Reshaping a nanobody against a 3-keto-disaccharide hydrolase domain

The surface this nanobody covered was a stretch of short helices and loops, where leucines and prolines lay among a few charged side chains. It belonged to a 3-keto-disaccharide hydrolase domain-containing protein from an unclassified Planctomycetota bacterium, possibly just one domain of it. Every structure and binding change here came from a computational model of the interface, and none was measured.

Target sequence: MLSTGLVGWQQVDGQEGTWHFKDGVLCTEGENGGWLATHRQYENFVLALEFRVPPGGNSGVFIRAPLQGDPAYTGMEIQILDDRAEQWSGLQAFQYMGSIYGVQAPSERVSKKAGEWQEMVIVARGSEVQVILNGRKIIDTVLTRYLHKLDEHPGLLRPRGHIGLQNHGSRVEFRHIRLRELPDALS

Starting nanobody: QVQLQESGGGLVQPGGSLRLSCAASGRSFTIYYDSWFRQAPGKEREFVAVALSSTGATFYADSVQGRFTVSRDDAKNTVYLQMNSLKPEDTAVYYCAIFAETSYGNWRLYWGQGTQVTVSS

Modelled complex:
Amino acid sequence: MLSTGLVGWQQVDGQEGTWHFKDGVLCTEGENGGWLATHRQYENFVLALEFRVPPGGNSGVFIRAPLQGDPAYTGMEIQILDDRAEQWSGLQAFQYMGSIYGVQAPSERVSKKAGEWQEMVIVARGSEVQVILNGRKIIDTVLTRYLHKLDEHPGLLRPRGHIGLQNHGSRVEFRHIRLRELPDALS
Amino acid sequence: QVQLQESGGGLVQPGGSLRLSCAASGRSFTIYYDSWFRQAPGKEREFVAVALSSTGATFYADSVQGRFTVSRDDAKNTVYLQMNSLKPEDTAVYYCAIFAETSYGNWRLYWGQGTQVTVSS
């Protein structure tokens, strides 16, 4: 998804030029807010990427998000966080690295140290969502288990939307972003 | 802008039935799902039922499963909640909510004003 640089991506909110691509790495310095979204929408897919966060770094991957509103809630967010940093020690379980933010905590904490490249795979197939972080499956759930959260997370049942990268105040790097679309889920 | 109007609430005895309606109106919009929530005095608002537009699938809170049925009339842009075997604990203000996109790409959870259901002998 980065073979042509930023072609196929768009800035949502914030300012143009916030994201830059150099030597195979997509980066934001953490200023100007907003997020970087695909032009296309995706329904069923396998998304693989590598990322690197600084000490205390915070970002995220939006999936099935519309371009308006807060994509963590109008779609959903797979959390990226330096969750080893002391400043984050008081968070709720569903706010740590690899969670479906505000919805489902990871089954275990398998993040690497800040500054190390980390690997995330997100599988979305109908209402089924899996997250594999650093080779470990830490989310394996069905979104219809969270109907009690729909008033805060209306996007949980959204069938398709943009993929996005959150700019949330930290210098964050992404590389090797790959996507494979899956056949429609029959139920 | 999407507007929702609930109707059909009222006073009913335990074991009775009511059918709530939620009529959606406004400029061009696409509904992704219709839902019902309820809020009893002094309690948090809770999920009741949802109907998905794409598949027609329905899901219910455990407390109402088997007693409540959600359905829709696409021609009227109206969703219904059939409530059977009503119990005092079903007493609440019932809210219709839809997750929809307007013609301007605006994705929102739109809420109705609520309709009171009281189950009392």

Numbering runs sequentially along each chain, without an antibody scheme. At the start, the binder's Y33, F37, F47, V50, L52 and F59 covered the target's T144, L147, L150 and L157. The binder's CDR3 residues F99, W107 and L109 reached the target's P66, D151, P154 and R158, among others. Each step was made on the best design so far and compared with it.

The first step was A57R in CDR2, which according to the prediction made the binder far worse at holding the target. The alanine had no steady contact, and with arginine the complex could not be modelled with confidence. A long, charged side chain may have been hard to accommodate, but the contacts gave no explanation. The starting design stayed.

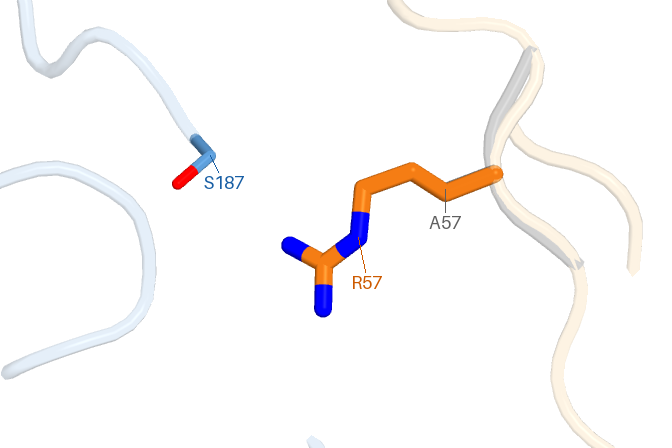
A57R near target S187, with the variant laid onto the earlier pose, the old side chain gray, the new one orange and target residues blue. Dashes in these pictures mark polar contacts in a single prediction; only those that persist from model to model count as bonds in the text.

Next came S28T in CDR1 with G105D in CDR3, which made for a far better predicted binder. Position 28 made no steady contact either way. G105 had only grazed the target's Q68, whereas D105 rested against P66 and L67 and hydrogen bonded to H162 and the L67 backbone. Its own backbone bonded to that of Q68, and the binder's Y104 gained a backbone hydrogen bond to Q68. A short hydrogen bond acceptor seemed to suit this loop, although the two replacements were not separated. Both were carried forward.

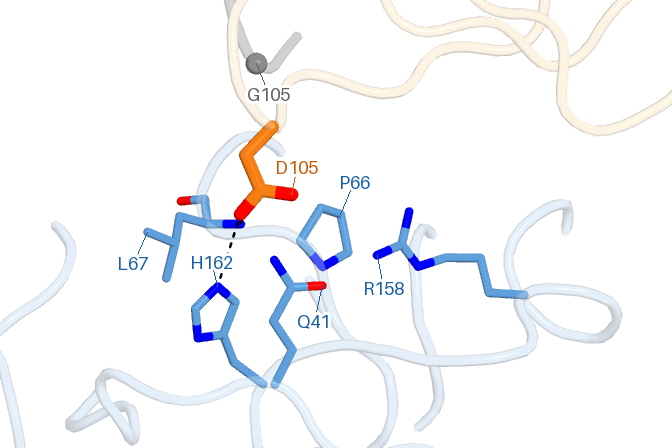
G105D with target Q41, P66, L67, R158 and H162.

Y32F in CDR1 with L109F in CDR3 was expected to leave the binder far less able to bind. Y32 had lain against the target's R158 and P159, and F32 kept only P159. F109 touched the target's D151 and P154, as leucine had. D105 gained a salt bridge to the target's R158, but the backbone bonds from Y104 and D105 to Q68 disappeared. The larger ring at 109 may have nudged CDR3 out of place. Neither replacement was kept.

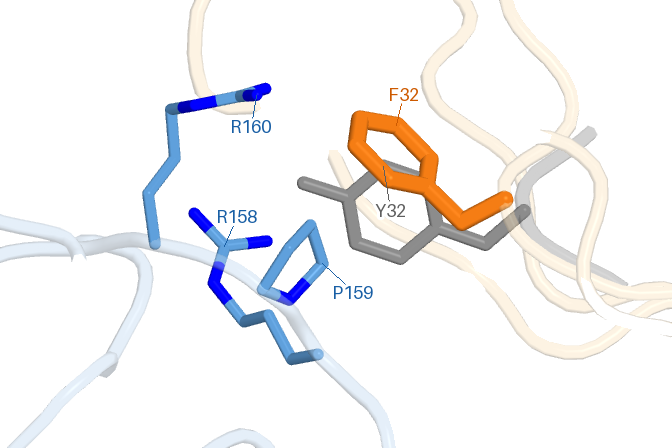
Y32F with target R158, P159 and R160.

According to the prediction, D105Y with N106Q, both in CDR3, made the binder much worse at holding the target. Y105 merely brushed the target's Q68, giving up the aspartate's packing and hydrogen bonds. Q106 made a backbone hydrogen bond to Q68, where asparagine had packed, and the binder's F99 lost the target's R158. Tyrosine was plausibly too large for the aspartate's niche. The pair was dropped.

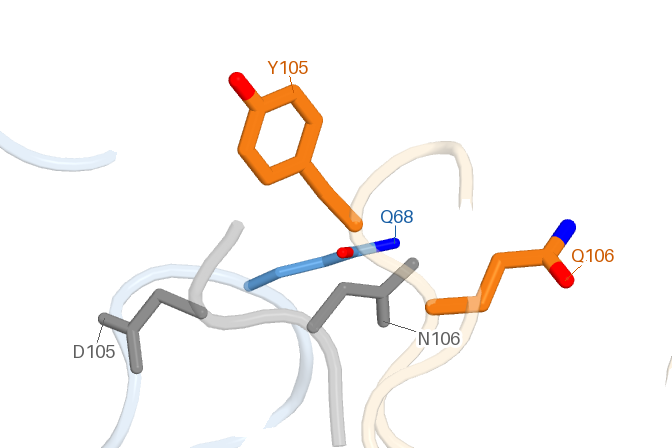
D105Y and N106Q near target Q68, with the old binder laid onto the new pose.

D105S alone made for a far worse binder in the model. Serine still touched the target's L67, bonded to H162 and added a hydrogen bond to Q41. However, it lost P66, its backbone paired with L67 instead of Q68, and Y104 lost its bond to Q68. Being small and polar was apparently insufficient, so the carboxylate's shape or charge probably mattered. D105 stayed.

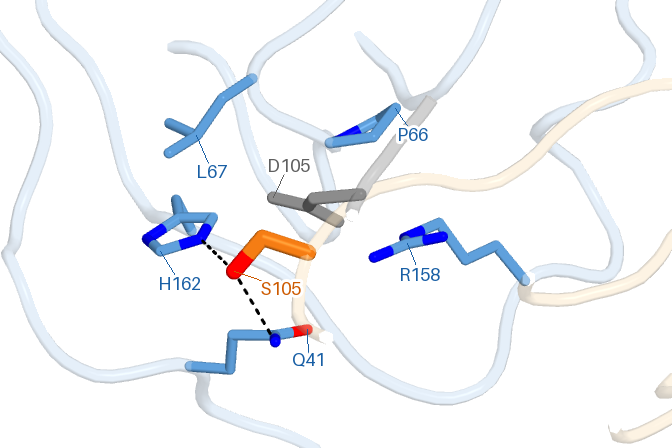
D105S with target Q41, P66, L67, R158 and H162.

The Y33K variant, in CDR1, was predicted to be far less able to bind. Tyrosine had covered the target's L150 and L157 while hydrogen bonding to the P154 backbone. Lysine yielded no reliable pose, probably because a flexible, charged chain substituted poorly for a ring between leucines. Y33 was retained.

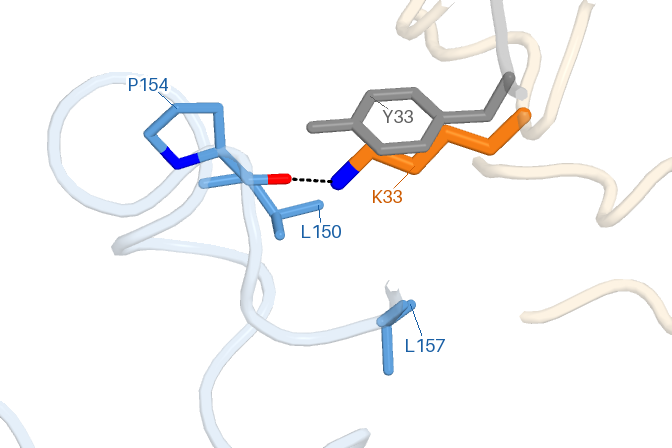
Y33K with target L150, P154 and L157.

According to the prediction, combining Y32E in CDR1 with F99S and W107E in CDR3 made the binder far worse at holding the target. Y32 had touched the target's R158 and P159, F99 its P154, G155 and R158, and W107 its P66 and R158. With all these rings removed from around R158, the model found no convincing pose. No single replacement could be blamed, and all were discarded.

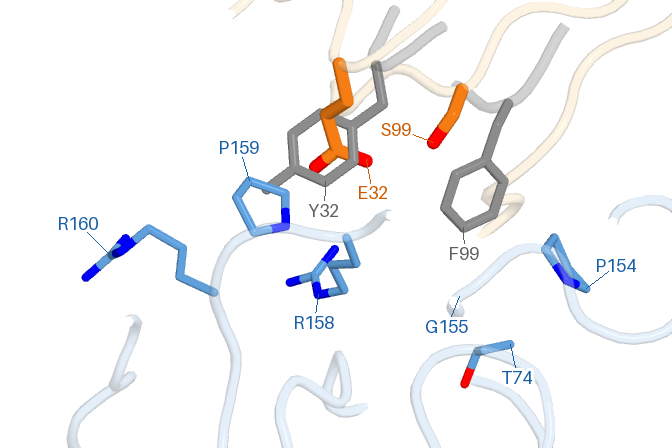
Y32E and F99S with target T74, P154, G155, R158, P159 and R160.

L109S in CDR3 made for an essentially unchanged binder in the model. Serine lost leucine's packing on the target's D151 and P154, and the binder's Y32 and V50 also shed contacts. In exchange, the binder's I31 reached P159, F47 reached L150 and E101 formed a salt bridge with R158. These shifts may have offset one another. The best design so far kept leucine.

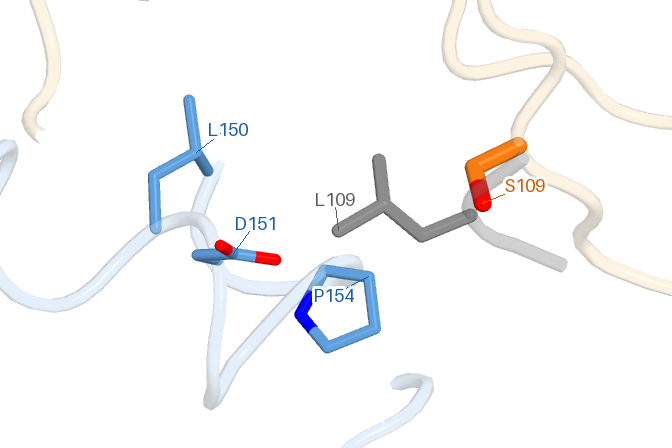
L109S with target L150, D151 and P154.

Y32F in CDR1, together with S53R and S54E in CDR2, was expected to leave the binder better able to bind. F32 held the target's R158 and P159 as tyrosine had, and position 53 remained without a steady contact. E54 formed a salt bridge with the target's R160, where serine had made no steady contact, and the binder's F47 gained L150. The new charge pair was a plausible reason, though it was not isolated. The result also pointed to L109F as the likelier problem in the earlier Y32F step. All three replacements were carried forward.

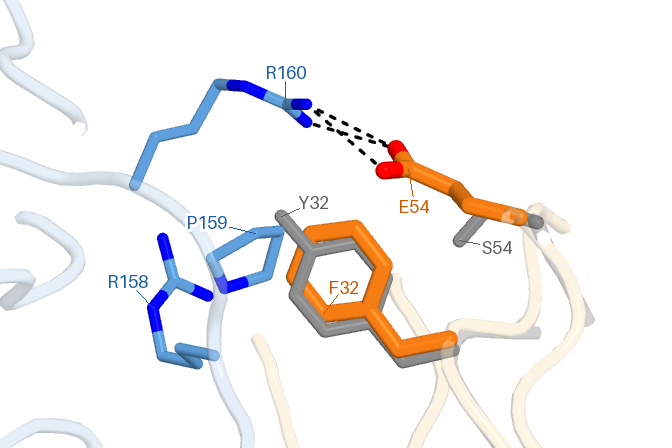
Y32F and S54E with target R158, P159 and R160.

According to the prediction, F99L with D105M in CDR3 made the binder far worse at holding the target. L99 kept the target's P154 but lost G155 and R158. M105 only skimmed Q68, with none of the aspartate's hydrogen bonds, and Y104 lost its bond there too. The binder's V50 and L109 also came away from L150 and D151, respectively. Either the missing ring or the missing carboxylate could have been responsible, and neither replacement was kept.

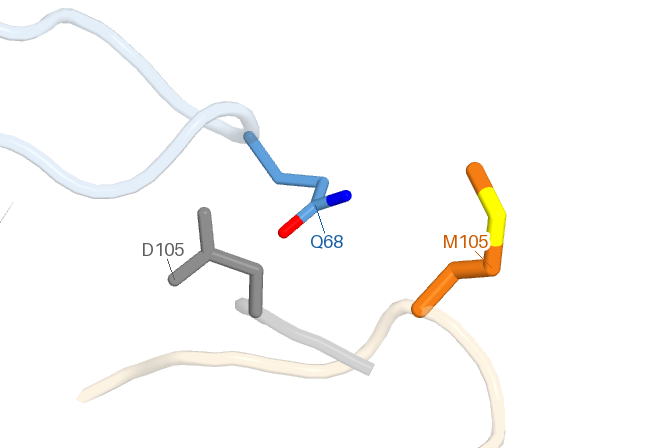
D105M near target Q68, with the old binder laid onto the new pose.

I31T in CDR1 made for a binder predicted to be about the same. Neither side chain touched the target steadily, so trading a hydrophobic group for a polar one presumably mattered little. The best design so far retained isoleucine.

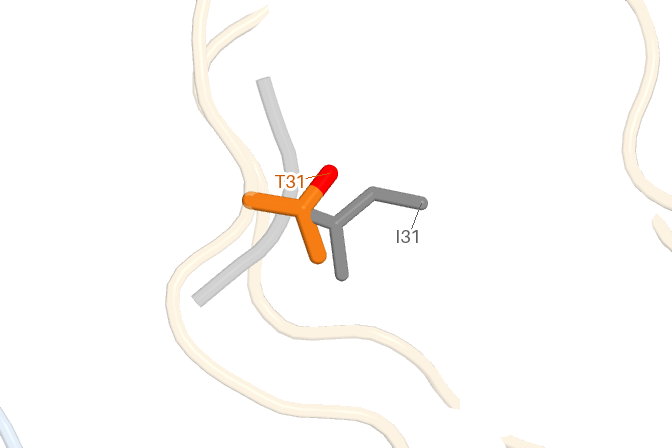
I31T, with no target residue close enough to be drawn.

The F32E variant, in CDR1, was predicted to be better able to bind. Phenylalanine had packed against the target's R158 and P159, while glutamate kept only P159, so the contacts did not explain the gain. A negative charge near R158 and R160 may have helped, although it formed no salt bridge. This also suggested that the earlier triple replacement containing Y32E had suffered mainly from F99S, W107E or both. E32 was carried forward.

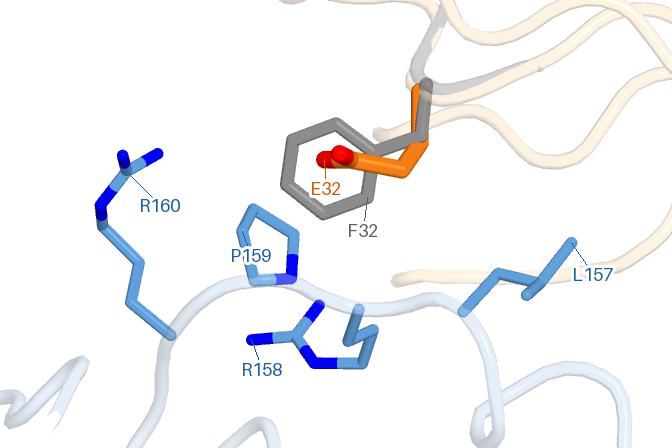
F32E with target L157, R158, P159 and R160.

According to the prediction, F59A in CDR2 with Y104K and L109G in CDR3 made the binder much worse at holding the target. F59 had covered the target's T144 and L147, whereas alanine scarcely reached L147. G109 lost D151 and P154, and the binder's F47 and V50 lost L150 and L157, respectively. K104 preserved the backbone bond to Q68. The binder's E54 no longer sat near the target's like-charged E43, but the lost packing probably outweighed that relief. The set was dropped.

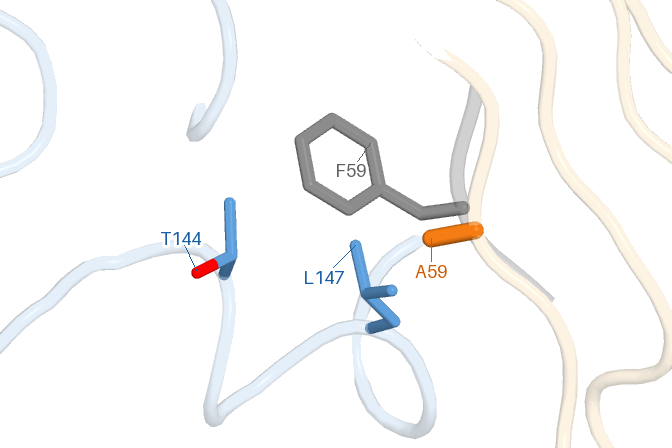
F59A with target T144 and L147.

L109S, tried again on the updated design, made for a far worse predicted binder. Serine again lost the target's D151 and P154, and the binder's I31 and E101 again picked up contacts. This time, though, the binder's E32 lost P159, F37 lost D151 and L52 lost L157. The cost of removing leucine seemed to depend on the rest of the binder, perhaps on having a ring at 32. L109 stayed.

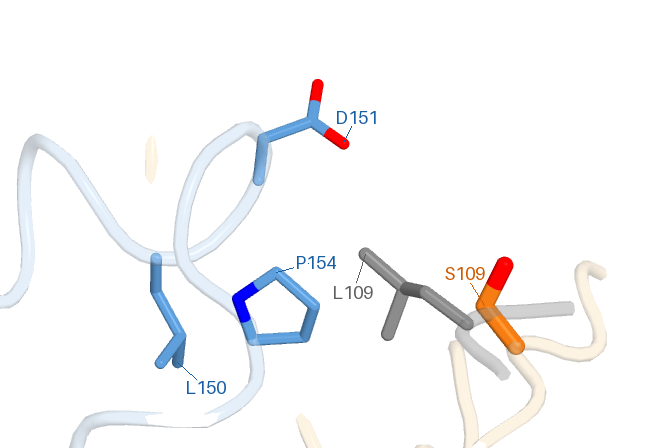
L109S with target L150, D151 and P154.

L52Y in CDR2 with Y104M in CDR3 was expected to leave the binder far less able to bind. Y52 kept leucine's packing on the target's L157 and added a hydrogen bond to its backbone. M104 only grazed the target's Q68, losing tyrosine's backbone bond, although the binder's N106 gained a hydrogen bond there. E54 also moved away from the target's E43. These mixed changes did not clearly account for so large a drop, and both replacements were discarded.

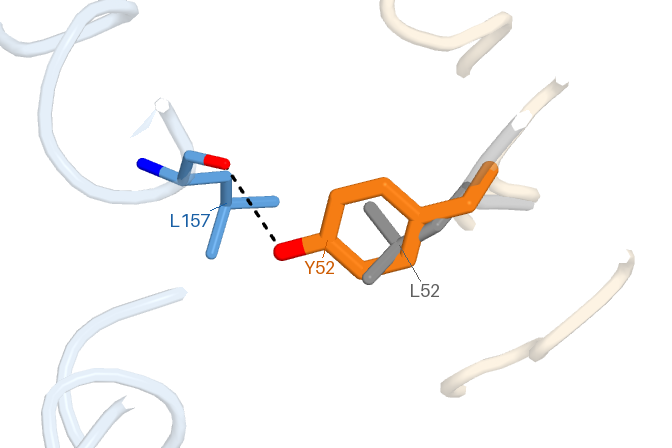
L52Y with target L157.

The best design overall was the one reached with F32E. It differed from the start by S28T, Y32E, S53R, S54E and G105D, and was predicted to bind far better, with a confidently modelled interface.

Final nanobody: QVQLQESGGGLVQPGGSLRLSCAASGRTFTIEYDSWFRQAPGKEREFVAVALRETGATFYADSVQGRFTVSRDDAKNTVYLQMNSLKPEDTAVYYCAIFAETSYDNWRLYWGQGTQVTVSS

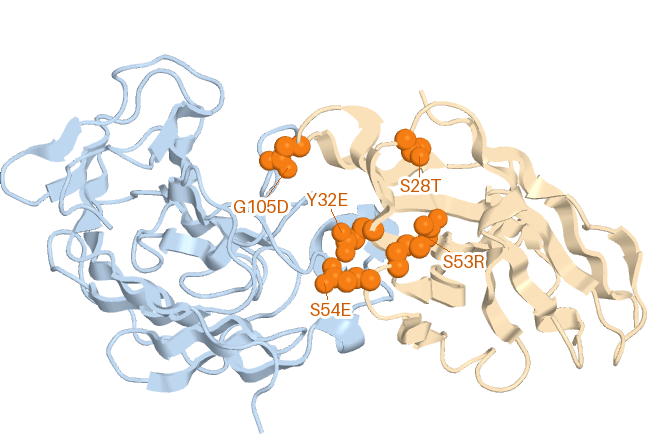
The final complex, with the target pale blue, the binder pale orange and side chains that differ from the start as orange spheres.

For this target, the predictions favored a broad hydrophobic face with well-placed acidic residues around it. The binder's Y33, F37, F47, V50, L52 and F59 covered the patch from target T144 to L157, with tyrosine at 33 supplying both a ring and a hydrogen bond. Aromatics at 99 and 107 flanked the target's R158, and leucine at 109 fitted against D151 and P154, while the binder's R45 paired with D151. Aspartate was the preferred residue at 105, against the target's P66 to Q68 loop and H162. Glutamate was favored at 32 and, less certainly, at 54 opposite the target's R160, despite nearby E43. The predictions argued against lysine at 33, arginine at 57, replacing D105, and combinations that stripped away packing side chains or loosened CDR3 from the target's Q68.